Designing a nanobody against ribosome-binding factor A

The surface this nanobody covers on bacterial ribosome-binding factor A runs from the end of a helix, through a loop, onto a strand and a neighbouring loop. It offers charged side chains, exposed backbone and hydrophobic patches.

Target: METRRTRRVADLLHHEIAWVLERELKDPRVGFVTVTGVKVSADLRHARVYYTVLGDEAQRAETQRGLDSARAFVRRAVGMRMRIKVVPDLKFVYDEAFERGLRTQAAIEDIADDAENPDR

Starting nanobody: QVQLQESGGGLVQAGGSLRLSCAASGRTEDLVAMGWFRQAPGKEREFVAAVKVSTGYAYYADSVKGRFTISRDNAKNTVFLQMNSLKPEDTAVYYCAGNERNVFGNLFTRSYYWGKGTQVTVSS

Computed backbone of the complex, before any changes:
């Protein structure tokens, strides 16, 4: 269940994780990664970090291995930046829906369901 | 601000080679990625190759994979594009691009720094 609190934490994590991946992670296996979304568990202890990456399946697999091995580094670096007591455990998940354009369609459908007003 | 300056373009026979250079100046510590796009007459600008400044990880468009090599210098402010086995369809203006974000090849962002371009012409 997404609450205002978990959505706020997810938004902060999204920004901070993207920063760390772009500027601090030095693993040569990690390709051109874009973080497309973050979802945080209700207890704030676990986060799924959705991403896309440029490349074929072999390059995607190398990026996944690099991100998996870097989980602790990224979590620590994000924790130092965010100053929260408990940083969620991170799991990097390839965003297949975004790659195929399905997330774009879902975002359009969410906007259409809202009908007109982003502040509802 | 970041300024990008290309060099190394020219006229070459099919099957030949050229090496393009792109020097970055200004606030280059803000760059995460550098790369190359190209635009042939009557076509949209298309991605060619990109490299992560910090690690040297390289990514190539399918049309140039195996023929072109992107690299960077030790100071991480100059990138090179070694173009081998050139074909007439490689004829284009080649633009150096830089980005403070890791979004090369992604056309829905407008955060690229651009060079002025250098002409590459491959005769048959």

Every structure and binding outcome here is predicted, and none is measured. Numbering runs sequentially along each chain, with no antibody scheme. Residues belong to the nanobody, whose binding loops are CDR1, CDR2 and CDR3, unless marked as the target's. Each variant is built from and compared with the baseline, the best design so far.

Problem: What happens with Y57G in CDR2 and N102R in CDR3?

Solution: The pair is predicted to weaken binding greatly. In the baseline, Tyr57 lies against target Val30, Gly31 and Phe32 and hydrogen-bonds to target Gln59, while Asn102 rests on target Glu22 and Phe32. Glycine removes the ring and arginine adds bulk and charge, but the variant has no reliable placement to show which matters.

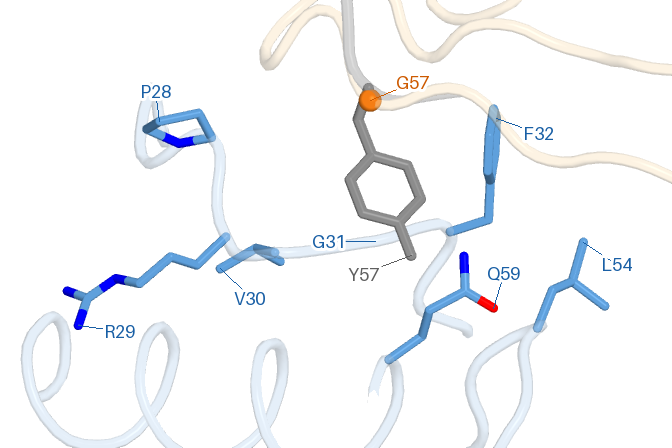
Y57G near target Val30, Gly31 and Phe32, with the old side chain gray, the new one orange and target residues blue. Dashes in these pictures mark polar contacts in a single prediction; the text follows the consensus of the predictions, so the two can differ.

Problem: What if Y57G comes with R101S in CDR3?

Solution: Predicted binding again weakens sharply, with no dependable pose. Arg101 only grazes target Glu22, so suspicion falls on the loss of the tyrosine.

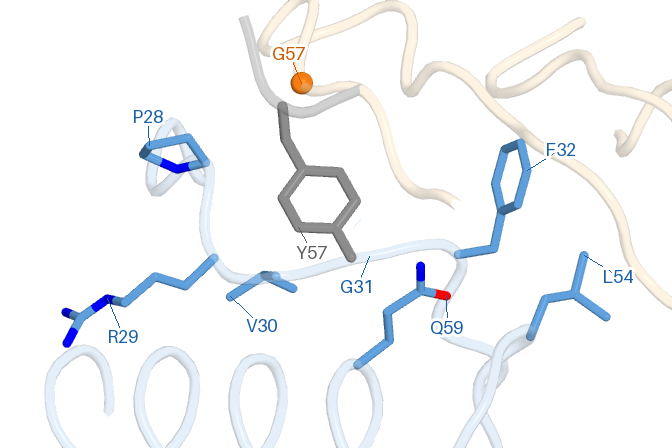
Y57G beside target Gly31, Phe32 and Gln59.

Problem: How does CDR2 respond to S54G, T55E and Y57G?

Solution: These substitutions are predicted to weaken binding severely, leaving the pose uncertain. In the baseline, Ser54 brushes target Leu25 and Lys26, and Thr55 sits against target Lys26 and Pro28. Beyond removing the ring, introducing two glycines may make the loop too flexible.

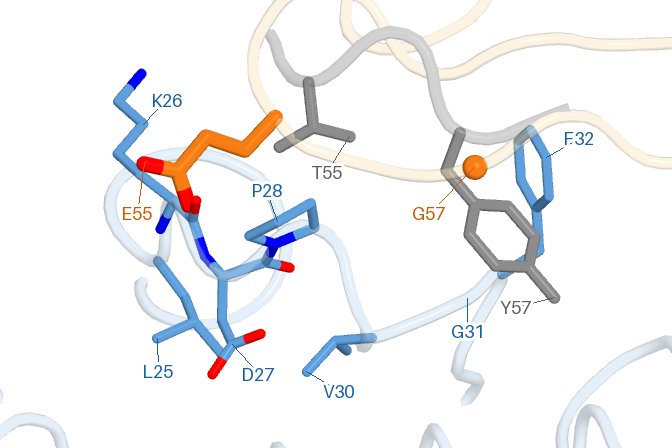
Y57G and T55E along the target loop from Leu25 to Phe32.

Problem: What do A33R in CDR1 and Y57K and Y59D in CDR2 do?

Solution: Modelled binding becomes far weaker, and no trustworthy complex emerges. All three original residues touch target Phe32, and Tyr59 also covers target Leu54 and Gly55. Burying charges against this hydrophobic patch is probably costly.

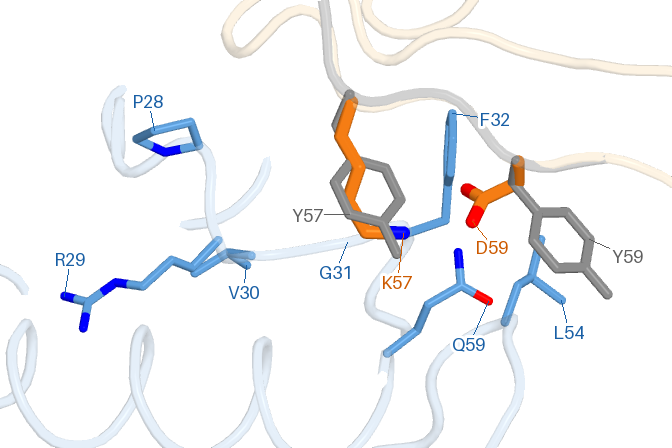
Y57K and Y59D near target Phe32, Leu54 and Gln59.

Problem: How do V32A and A33L in CDR1 fare alongside Y57F?

Solution: They are predicted to weaken binding greatly. Alanine trims Val32, which leans on target Glu22 and Arg23. Leucine may crowd target Phe32, and phenylalanine lacks the hydroxyl that bonds to target Gln59. Without a credible pose, these remain guesses.

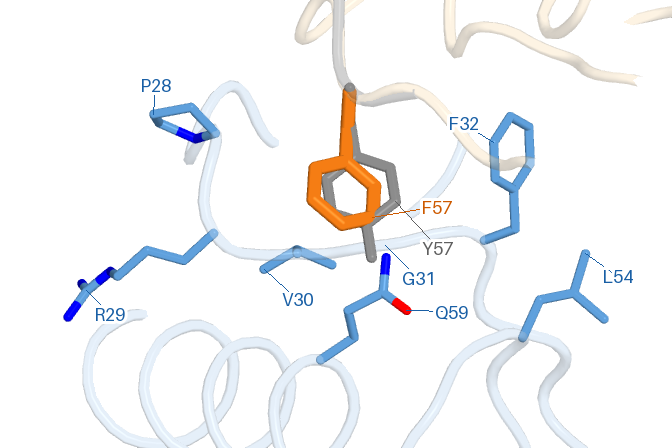
Y57F beside target Val30, Phe32 and Gln59.

Problem: What follows from R101Y and F104M, both in CDR3?

Solution: Predicted binding weakens. Tyr101 reaches target Ala18 and Trp19 and bonds to the backbone of target His15. However, Met104 gives up the contact Phe104 has with target Phe32, Asn102 also leaves that ring, and Glu100 loses its backbone hydrogen bond with target Arg23. The gains apparently fall short of the losses.

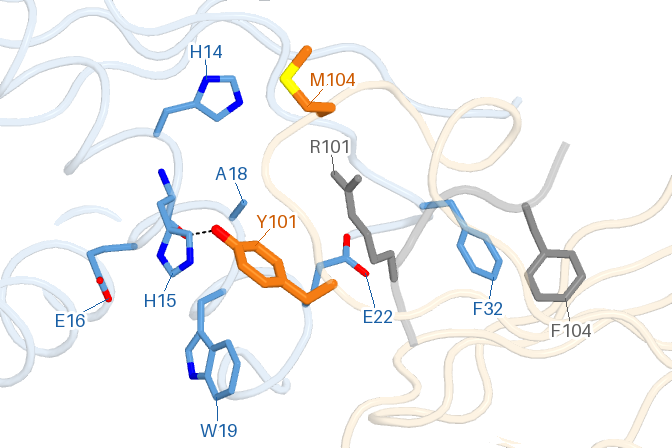
R101Y and F104M with target His15, Ala18, Trp19 and Phe32.

Problem: What is the effect of A33L with N102V?

Solution: This pair is predicted to weaken binding. Leu33 still meets target Phe32, but the nanobody sits differently, and position 102 trades target Glu22 and Phe32 for target Thr34. Extra bulk at 33 or lost polarity at 102 could be responsible. The starting design remains the baseline.

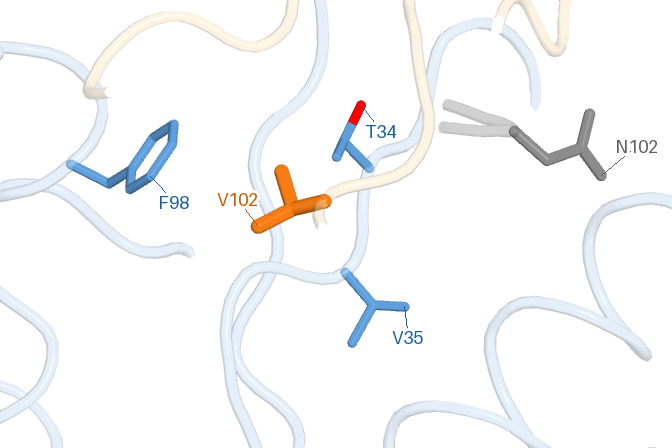
N102V near target Thr34, Val35 and Phe98.

Problem: What about T55N in CDR2 with V103H and F104W in CDR3?

Solution: The variant is predicted to strengthen binding and becomes the baseline. Asn55 stays against target Lys26 and Pro28 and adds hydrogen bonds to the backbone of target Asp27 and Val30. An amide, able both to donate and to accept, suits such an exposed loop. The pose shifts, bringing Ser54 onto target Arg23. His103 only skims target Thr34, and Trp104 leaves target Phe32 to brush target Thr34 and Leu54. Asn55 is thus the likeliest contributor, though it is not tested alone.

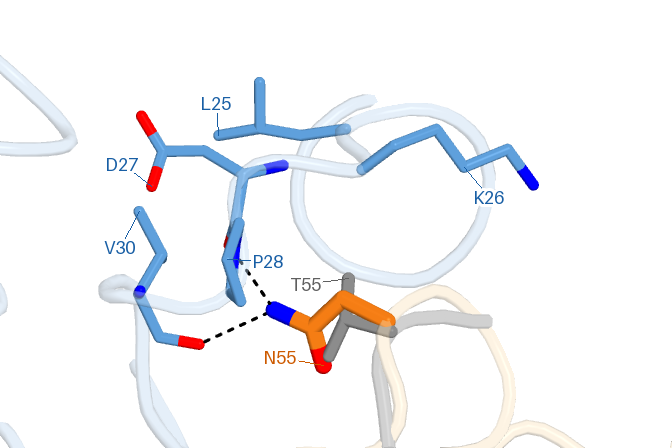
T55N with target Lys26, Asp27, Pro28 and Val30.

Problem: Where do Y57L, Y59F and R101N take this baseline?

Solution: They are predicted to weaken binding markedly. Phe59 preserves the tyrosine's contacts, and Asn101, like arginine, hardly reaches target Glu22. Leu57, however, keeps only target Gly31, losing target Arg29, Val30, Phe32 and Gln59. As the nanobody shifts, His103 settles on target Thr34, but Ser54 leaves target Arg23 and Asn55 leaves target Pro28. A branched side chain seems a poor substitute for the flat ring at 57.

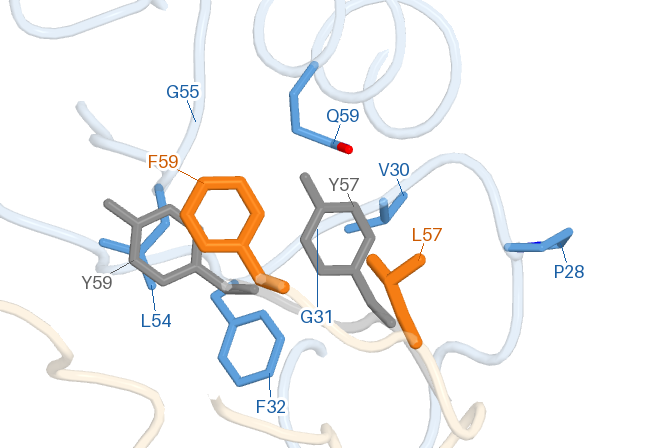
Y57L and Y59F near target Gly31, Phe32 and Leu54.

Problem: What comes of V32E and W104R?

Solution: Expected binding is much weaker, and the nanobody cannot be placed reliably. Val32 rests on target Glu22 and Arg23, so a glutamate there may be repelled by the first despite the second. Arginine puts a charge where Trp104 lightly meets the uncharged target Thr34 and Leu54. Either could be at fault.

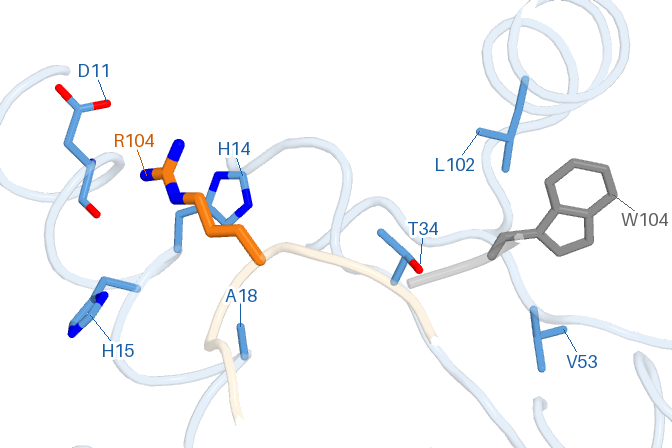
W104R with target His14, Ala18 and Thr34.

Problem: How does CDR3 take R101S together with F108L?

Solution: Predicted binding strengthens, and both substitutions join the baseline. Ser101 hydrogen-bonds to target Glu22, which the long arginine only grazes, suggesting that a short donor fits better. Leu108 loses a faint contact with target Leu54, and the shifted pose takes Tyr59 off target Gly55. Credit cannot be divided, but the earlier decline with R101S now points more firmly to its partner, Y57G.

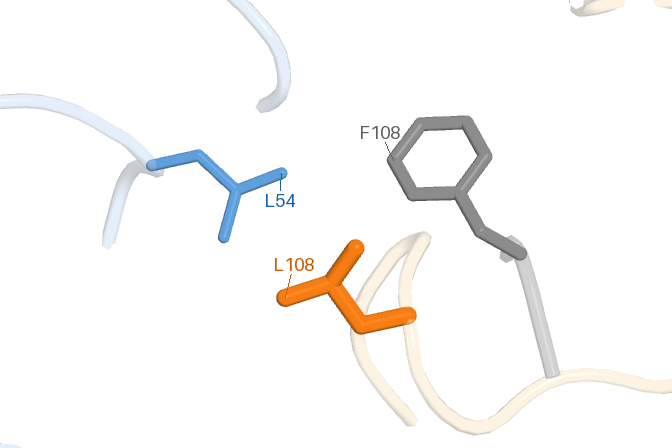
F108L beside target Leu54.

Problem: What do E29F and D30S in CDR1 do when combined with E100I in CDR3?

Solution: Predicted binding is essentially unchanged, and the baseline stays. All three original residues make backbone hydrogen bonds with target Arg23. Phe29 keeps its bond, Ser30 retains only a light touch, and Ile100 has no lasting contact. The contacts do not explain why these losses cost so little.

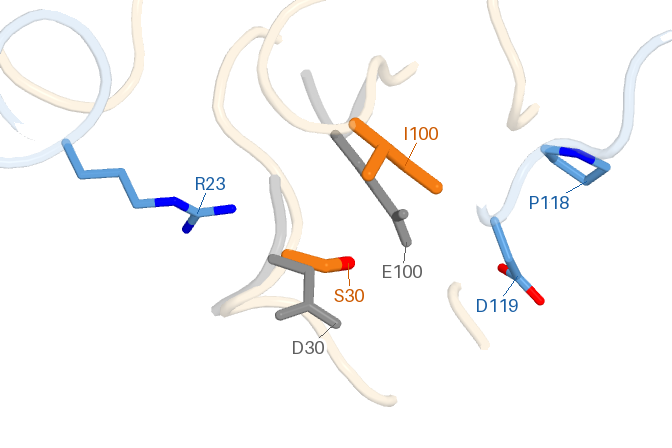
D30S and E100I with target Arg23, Pro118 and Asp119.

Problem: What happens when Y57F accompanies N106Q and L108D in CDR3?

Solution: The set is predicted to weaken binding. Phe57 still covers target Val30, Gly31 and Phe32 but cannot hydrogen-bond to target Gln59. Gln106 loses the hold Asn106 has on target Leu54, and position 108 makes no stable contact either way. The missing hydroxyl and the longer amide are both plausible causes.

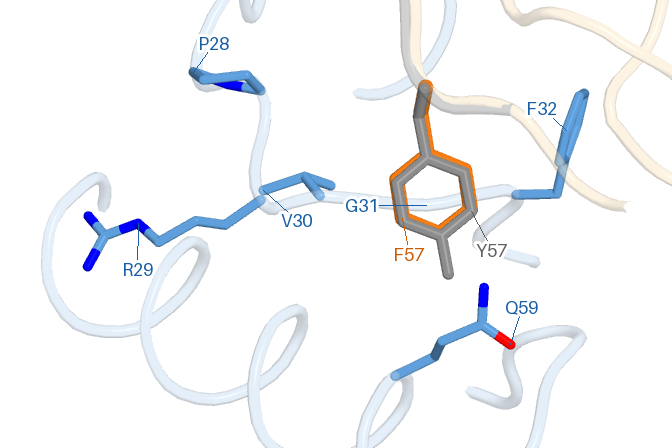
Y57F near target Val30, Gly31, Phe32 and Gln59.

Problem: How do K52T in CDR2 and N102H and L107W in CDR3 fare?

Solution: Computed binding weakens greatly. Thr52 still touches target Phe32 but seems too short to reproduce lysine's bonds to the backbone of target Leu21 and Gly31. His102 stays against target Glu22 without the former backbone hydrogen bond, and bulky Trp107 loses leucine's contacts with target Phe32 and Leu54. The pose moves, and Glu100 loses its bond to target Arg23. No single cause stands out.

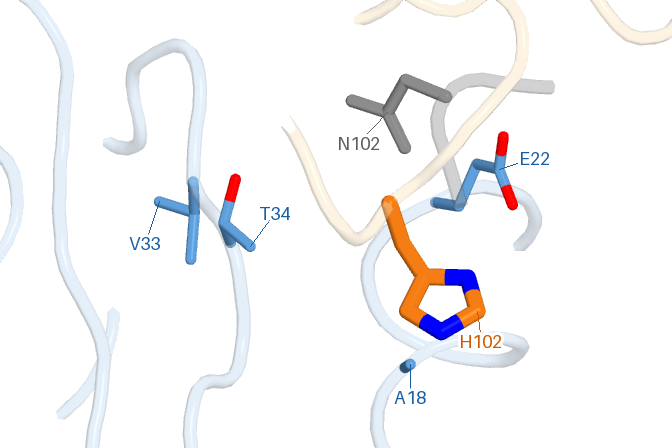
N102H with target Ala18, Glu22, Val33 and Thr34.

Problem: What results from pairing D30S with Y57G?

Solution: The pair is predicted to weaken binding severely. Ser30 keeps the backbone bond with target Arg23, whereas Gly57 reduces the tyrosine's packing and hydrogen bond to a faint touch on target Phe32. Tyr59 regaining target Gly55 does not compensate. Since D30S is tolerated in an earlier combination, the missing ring is the probable cause.

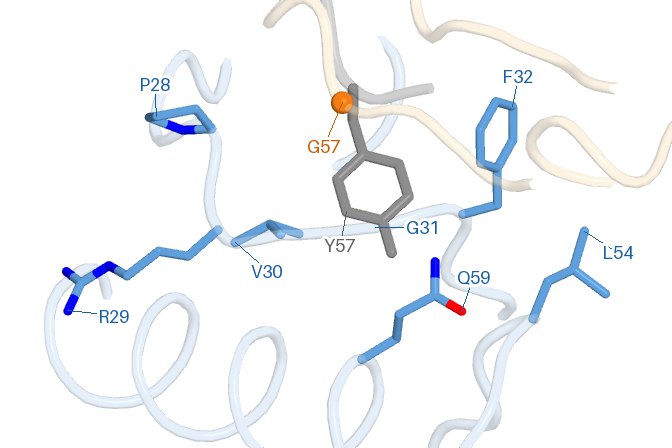
Y57G beside target Val30, Gly31, Phe32 and Gln59.

The best design carries T55N, R101S, V103H, F104W and F108L, and is predicted to bind far more strongly than the start, with a confidently modelled interface.

Final nanobody: QVQLQESGGGLVQAGGSLRLSCAASGRTEDLVAMGWFRQAPGKEREFVAAVKVSNGYAYYADSVKGRFTISRDNAKNTVFLQMNSLKPEDTAVYYCAGNESNHWGNLLTRSYYWGKGTQVTVSS

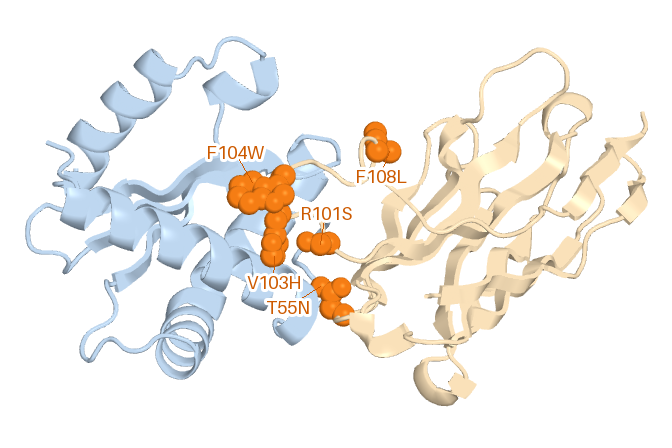
The whole final complex, with the target pale blue, the nanobody pale orange and side chains that differ from the start as orange spheres.

What, then, does this target want? The predictions favor enclosing target Phe32 with small Ala33 and Ala50, aromatic Tyr57 and Tyr59, and aliphatic Leu107. Tyrosine at 57 has the most support, since every variant replacing it fares worse, although always alongside other substitutions. They also favor polar groups that reach the target's exposed backbone, from long Lys52 and short Ser54 and Asn55. At the helix end, they favor compact polar Ser101 and Asn102 at target Glu22, which also forms a salt bridge with Arg110, and Val32 against target Arg23. They argue against burying charge around target Phe32, and, more tentatively, against an acid at 32, a shorter side chain at 52, or added bulk at 33, 102 and 107.